# Walking a Binder Across the Surface of FliS

The target is the flagellar protein FliS from *Reticulibacter mediterranei*.

Target sequence: MEDGEHTVVPISQNDVLALRAILQFYGTYLMQNKMPSAKRSADLLMLQVLIFKLSYVSSLPLLVEELELMKAALNIFIAEVKRRVSGSKGRDGVLESSEQLLRYIDESFSV

Starting binder, 78 residues: MSEEEEEEAVLEYAEEIEELREAFNPSSDFLETVRAYRERGDDLLEKTSNPFLRRLIKVETAILIALELRVRFFEENQ

Here is the predicted structure of the unmutated complex.
Amino acid sequence: MEDGEHTVVPISQNDVLALRAILQFYGTYLMQNKMPSAKRSADLLMLQVLIFKLSYVSSLPLLVEELELMKAALNIFIAEVKRRVSGSKGRDGVLESSEQLLRYIDESFSV
Amino acid sequence: MSEEEEEEAVLEYAEEIEELREAFNPSSDFLETVRAYRERGDDLLEKTSNPFLRRLIKVETAILIALELRVRFFEENQ
Repeated sequence: MEDGEHTVVPISQNDVLALRAILQFYGTYLMQNKMPSAKRSADLLMLQVLIFKLSYVSSLPLLVEELELMKAALNIFIAEVKRRVSGSKGRDGVLESSEQLLRYIDESFSV
Repeated sequence: MSEEEEEEAVLEYAEEIEELREAFNPSSDFLETVRAYRERGDDLLEKTSNPFLRRLIKVETAILIALELRVRFFEENQ
């Protein structure tokens, strides 16, 4: 099956480490907040593939669907940090970096 | 802190957080540990001047916050 177009999005090694942790959180979020379904199972599987790809190199080709999943994970992470994590300089720095990464992915993907 | 002391402290911090992440356990004790590491990270960042090391501390803070959220989602769904 052709899954559409792929792209290479350069992501720094530091951002990769944070992103893997954010993707692991998103998996927990899906399992706890979504009813079991074929879509949830597909998203969880795609998350595992994405986490694996990020573990090797930041320059691997990513499918459009993987980029959309990454953006979804970042949006949920940002929203939940604002909602649930007590304010601190560390928290605010993480939010700023996460929002910048999301914009970077959006700009790279929307072209 | 000297450059050698900064690097050693940050690398030890990063290693400890990697071990913490691998030992993930959704409990209040784990959450307390995560929050303690967040406080250590804020303190380290205040004492660290090397821009590369400061970026590493910020990455570890993001990992800790992700862990905190994971634990809290388990607690809320009990």

Every structure and outcome below was computed, not measured, so real experiments could disagree with any of them.

## Trial 1: I65Q

Trial 1 swapped I65, on the binder's third helix, for glutamine. The I65Q variant's engagement with the target was predicted to fade severely, so the starting design remained the incumbent. I65 had packed against the target's F77, V81, V85, R91 and V94, a largely greasy pocket. Q65 kept only F77 and V94. The likely reason is polarity: glutamine's amide gains little from hydrophobic neighbors and pays a cost for being buried among them.

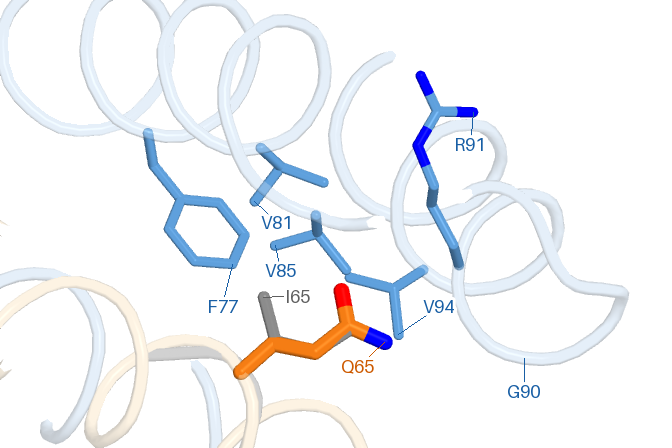
I65Q, with the old side chain in gray, the new one in orange and the target's F77, V81, V85, G90, R91 and V94 in blue. Only one of the repeated predictions is pictured each time, with dashes for its possible hydrogen bonds; the text counts only contacts that most of the models share.

## Trial 2: L69M + R70Y + R72Y

This trial made three swaps close together on helix 3. Once they were introduced, the modelled interaction between binder and target weakened greatly, and the incumbent stayed. M69 lost L69's contacts with the target's F77 and V85 but picked up V81. Y70 touched the target's Q24 and T28 instead of F25. Y72 still packed on the target's R84 but no longer hydrogen-bonded to its backbone, as R72 had. That lost bond may have contributed, but with three swaps at once the blame cannot be divided.

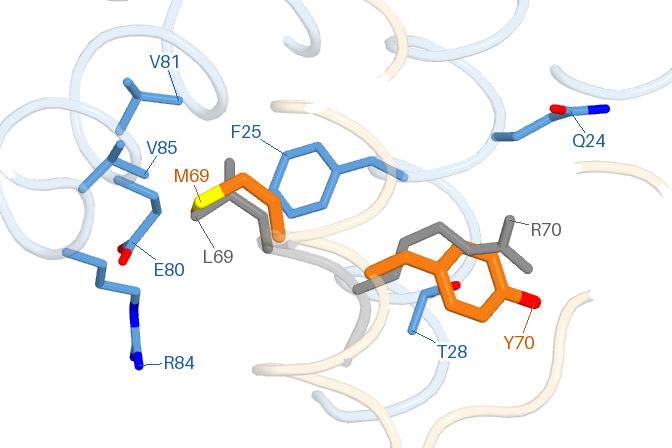
L69M and R70Y beside the target's Q24, F25, T28, E80, V81, R84 and V85.

## Trial 3: E76D

E76, near the end of helix 3, became aspartate, which has the same charge on a side chain one carbon shorter. As a variant of the incumbent, E76D was predicted to be about as effective a binder of the target, and it was not carried forward. E76 had formed a salt bridge with the target's R84, and D76 formed one too. Keeping that charge pairing probably explains the even result.

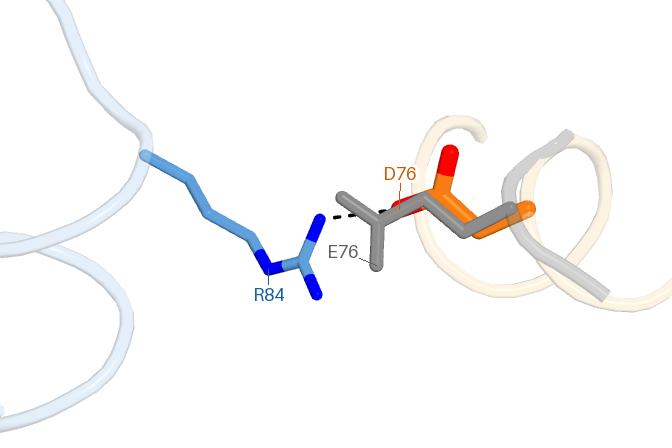
E76D facing the target's R84.

## Trial 4: R70M

Here R70 alone was swapped, for methionine. The R70M variant's engagement with the target was predicted to remain about steady, so the incumbent stayed. R70 had packed on the target's F25; M70 packed on F25 and on its neighbors Q24 and T28. Methionine gives up arginine's charge but is also long and flexible, which may be why it could stand in here.

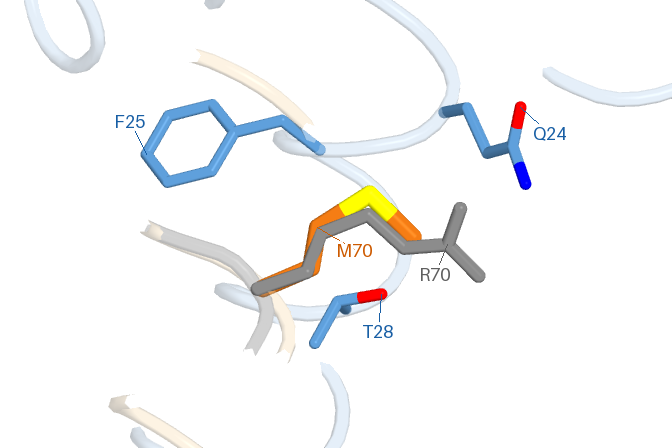
R70M beside the target's Q24, F25 and T28.

## Trial 5: A62V

A62, mid-helix 3, was enlarged to valine. Once A62V was introduced, the interaction between binder and target was expected to persist nearly unaltered, and the incumbent was kept. A62 had touched only the target's V94, while V62 also reached A18 and I22. Against that, the binder's R55 lost its hydrogen bond to the target's S12 and its salt bridge with D15. The gains and losses may have roughly cancelled.

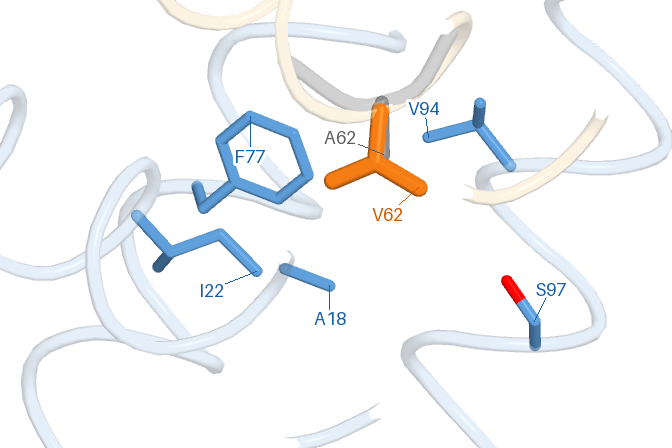
A62V beside the target's A18, I22, F77, V94 and S97.

## Trial 6: R38L + L56W + L69M

This trial joined one swap on helix 2 to two on helix 3. As a variant of the incumbent, the triple swap was predicted to be a far weaker binder of the target, and it was dropped. R38 had hydrogen-bonded to the target's S88; L38, with no polar group to offer, made no lasting contact. W56 found no stable partner either, though L56 had only grazed the target's N14. M69 again lost F77 and V85, and the unchanged R72 let go of the target's R84. Any of these losses could matter, and the trial does not separate them.

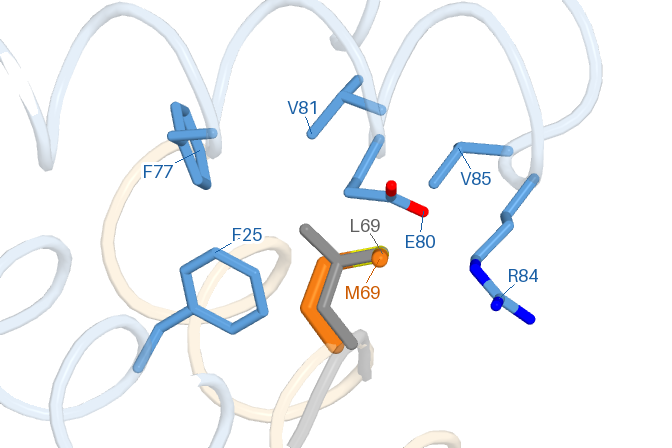
L69M beside the target's F25, F77, E80, V81, R84 and V85.

## Trial 7: R38F

R38 was swapped again, this time alone and for phenylalanine. The R38F variant's engagement with the target was predicted to fade severely, leaving the incumbent in place. The model did not settle on a reliable placement for this variant, so its new contacts cannot be read. What can be said is that phenylalanine's side chain cannot form the hydrogen bond that R38 made to the target's S88, a plausible part of the loss.

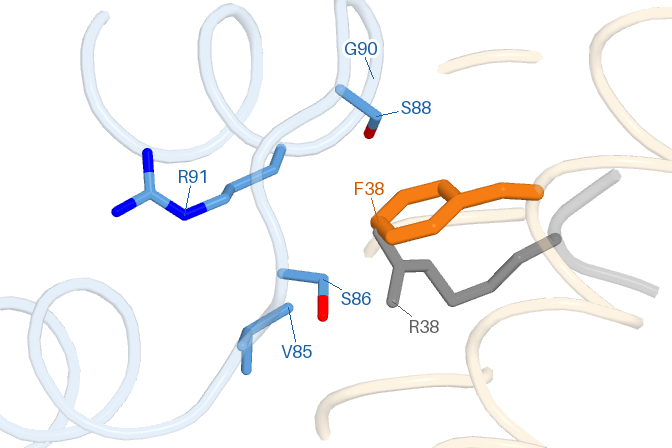
R38F laid onto the earlier design's pose, near the target's V85, S86, S88, G90 and R91.

## Trial 8: R70A

At position 70, arginine gave way to alanine. Once R70A was introduced, the interaction between binder and target was predicted to weaken greatly, and the incumbent stayed. A70 made only marginal contact with the target's F25 and T28, where R70 had packed on F25. Size is the probable reason: alanine's single methyl group is too short to cover that surface.

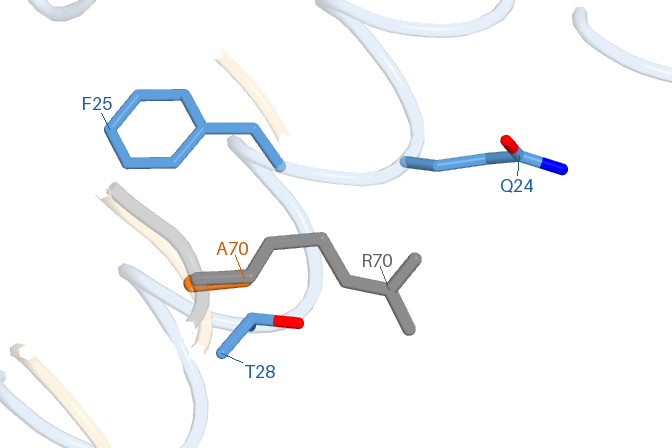
R70A beside the target's Q24, F25 and T28.

## Trial 9: R70L

The same position was next swapped to leucine. As a variant of the incumbent, R70L was predicted to be a plainly weaker binder of the target, and it was not kept. The contacts do not explain this well: L70 packed on the target's F25 and T28, one residue more than R70 had, and L56 gained contact with N14. Leucine is shorter than arginine or methionine, so reach may count here in a way a contact list misses.

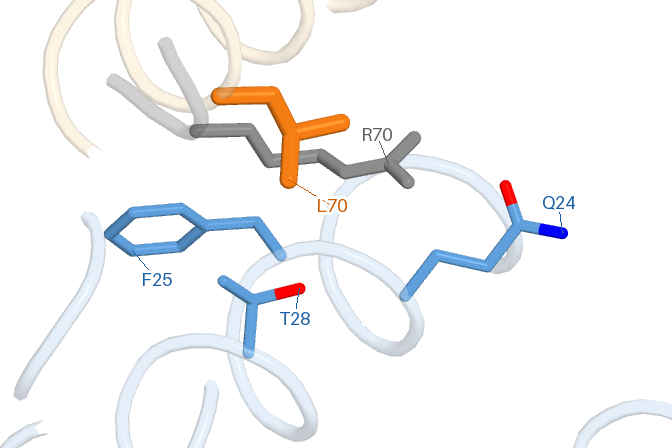
R70L beside the target's Q24, F25 and T28.

## Trial 10: V59T

V59, on helix 3, was swapped for threonine, which is similar in size but carries a hydroxyl. The V59T variant's engagement with the target was predicted to intensify, and it became the new incumbent. Both side chains packed on the target's N14, and R55's salt bridge with the target's D15 was lost along the way. The contact list therefore shows no clear gain; a polar threonine may simply be more at ease than valine beside a polar asparagine.

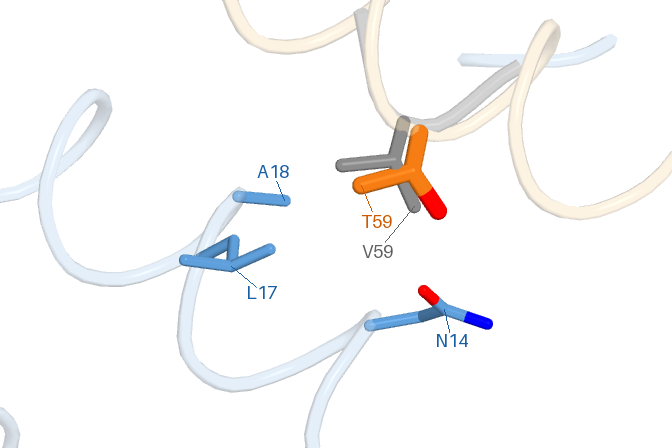
V59T beside the target's N14, L17 and A18.

## Trial 11: L69I

With T59 in place, L69 was swapped for isoleucine. Once L69I was introduced, the interaction between binder and target was predicted to persist at about the same strength, so the incumbent held. I69 kept the target's F25, F77 and R84 but lost E80 and V85. Elsewhere, R70 gained a hydrogen bond to the target's T28. Isoleucine is as greasy as leucine and equal in size, which fits the small effect.

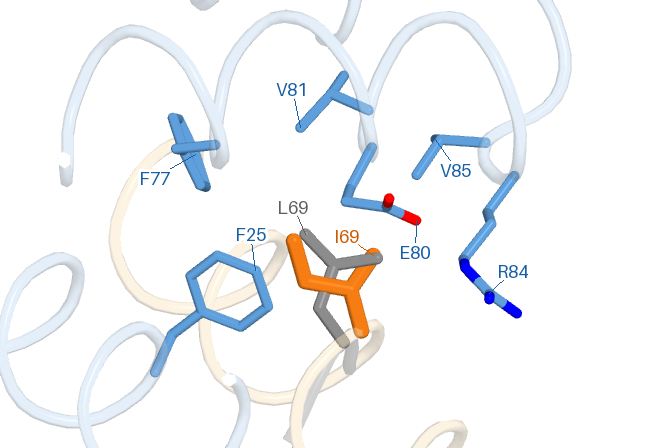
L69I beside the target's F25, F77, E80, V81, R84 and V85.

## Trial 12: R70L

R70L was tried again, now on the T59 background. As a variant of this incumbent, it was predicted to be a far weaker binder of the target, and it was set aside. In this incumbent R70 packed on the target's Q24 and F25; L70 kept F25, lost Q24 and added T28. The shorter side chain may again be at fault, though one exchanged contact hardly accounts for so large a drop.

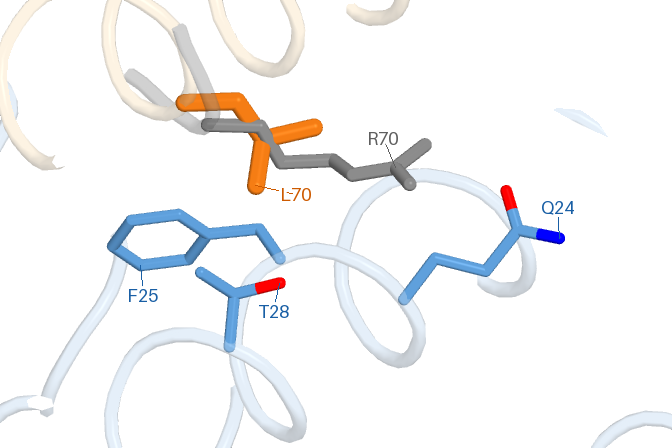
R70L, on the T59 background, beside the target's Q24, F25 and T28.

## Trial 13: D42E

D42, on helix 2, was lengthened by one carbon to glutamate. The D42E variant's engagement with the target was predicted to intensify, and it became the new incumbent, now carrying T59 and E42. The local picture does not show why: D42 had only brushed the target's G90, and E42 held no lasting contact at all. Elsewhere, the binder's E18 gained a salt bridge with the target's R20, while I65 lost R91. The cause remains open.

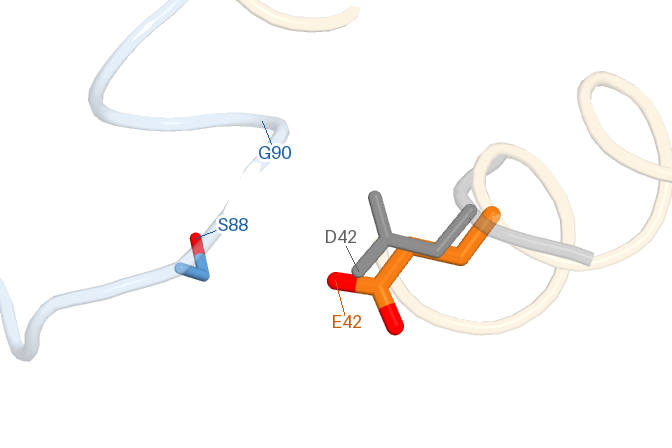
D42E near the target's S88 and G90.

## Trial 14: L69I

L69I returned on the updated background. Once it was introduced, the interaction between binder and target was again predicted to persist about unchanged, and the incumbent stayed. I69 kept the target's F25, F77 and R84 and lost only E80, while R70 once more gained a hydrogen bond to T28. As before, one greasy side chain had replaced another of the same size.

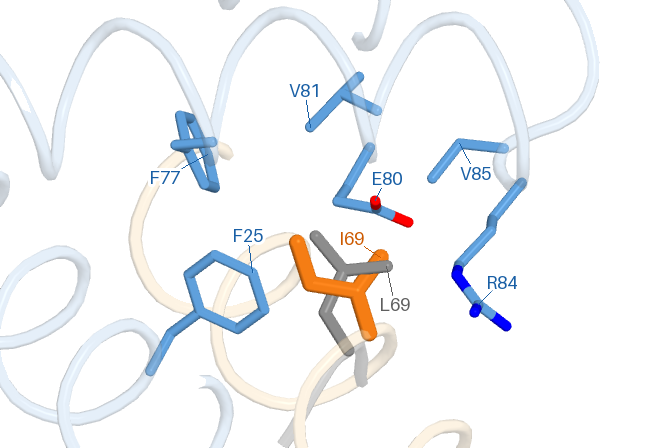
L69I, on the T59 and E42 background, beside the target's F25, F77, E80, V81, R84 and V85.

## Trial 15: R21E + R70M + F74I

This trial combined a charge reversal on helix 1 with two swaps on helix 3. As a variant of the incumbent, the triple swap was predicted to be a stronger binder of the target, and it became the new incumbent. R21 had sat near the target's R20, two like charges, while also hydrogen-bonding to Q24; E21 removed the repulsion but made only slight contact. M70 held on to the target's Q24 and F25. I74 packed on T28, which F74 had hardly met. E42 now hydrogen-bonded to the target's S88. Relief of the charge clash may have helped, but the three swaps were never separated on this background.

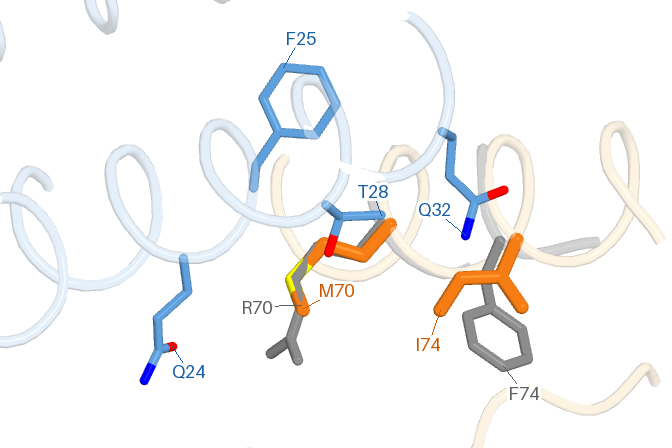
R70M and F74I beside the target's Q24, F25, T28 and Q32.

## Trial 16: E46D + I65F + F73I

One swap on helix 2 joined two on helix 3. The triple variant's engagement with the target was predicted to fade plainly, so the incumbent stayed. D46 gained a salt bridge with the target's K89, and F65 kept all of I65's contacts while adding V81 and G90. I73, however, kept only the target's F25 and Y29, losing F73's contacts with N33, E80 and R84. The smaller, non-aromatic side chain is the likeliest weak point, though the trial does not isolate it.

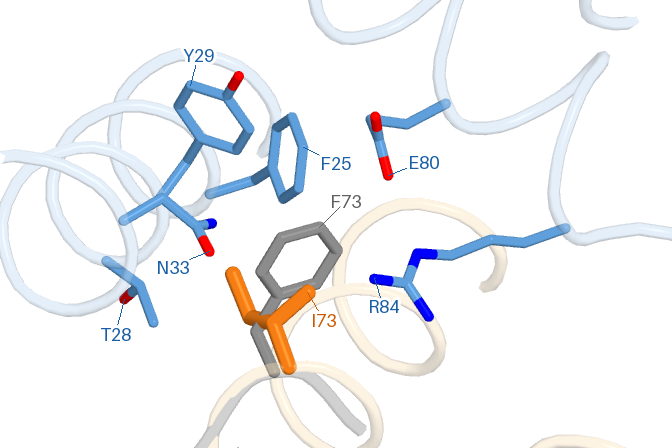
F73I beside the target's F25, T28, Y29, N33, E80 and R84.

## The final design

The best design was the incumbent from trial 15, which differs from the start by R21E, D42E, V59T, R70M and F74I. It was predicted to bind far better than the starting design.

Final binder: MSEEEEEEAVLEYAEEIEELEEAFNPSSDFLETVRAYRERGEDLLEKTSNPFLRRLIKTETAILIALELMVRFIEENQ

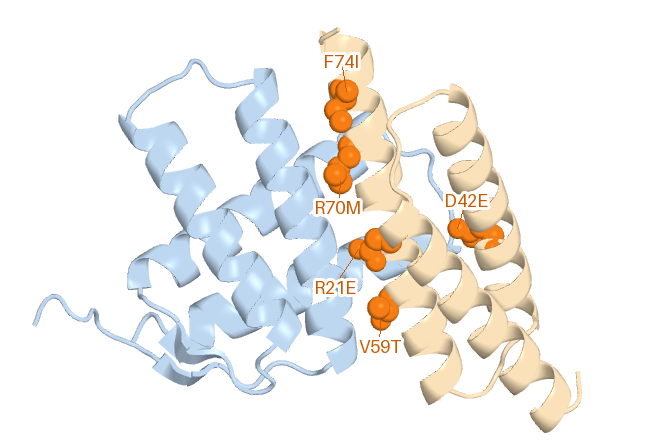
The whole final complex, with the target in pale blue, the binder in pale orange and the side chains that differ from the start as orange spheres.

## What this target wants from a binder

The predictions favor a helix 3 that presents a greasy face with charged and polar groups around it. Position 65 should be hydrophobic: isoleucine suits the pocket around the target's F77, V85 and V94, glutamine does not, and phenylalanine was seen only in a losing combination. Position 69 accepts leucine or isoleucine against F25 and F77; methionine is doubtful, having appeared only in losing combinations. Position 73 is best left as phenylalanine, although its replacement was never tested alone.

Position 70 favors a long, flexible side chain over F25, either arginine or methionine. Alanine and leucine are better avoided, and tyrosine remains unresolved. Position 76 needs a negative charge for the target's R84, from glutamate or aspartate. R72 is worth keeping for its hydrogen bond to R84's backbone, though that too rests on combined swaps. Position 62 tolerates alanine or valine, and threonine is preferred to valine at 59, beside N14.

On helix 2, glutamate is favored over aspartate at 42, and R38 should not become phenylalanine; leucine there was never judged alone. Near the target's R20, avoiding another positive charge is sensible, but the separate worth of R21E and F74I is unknown.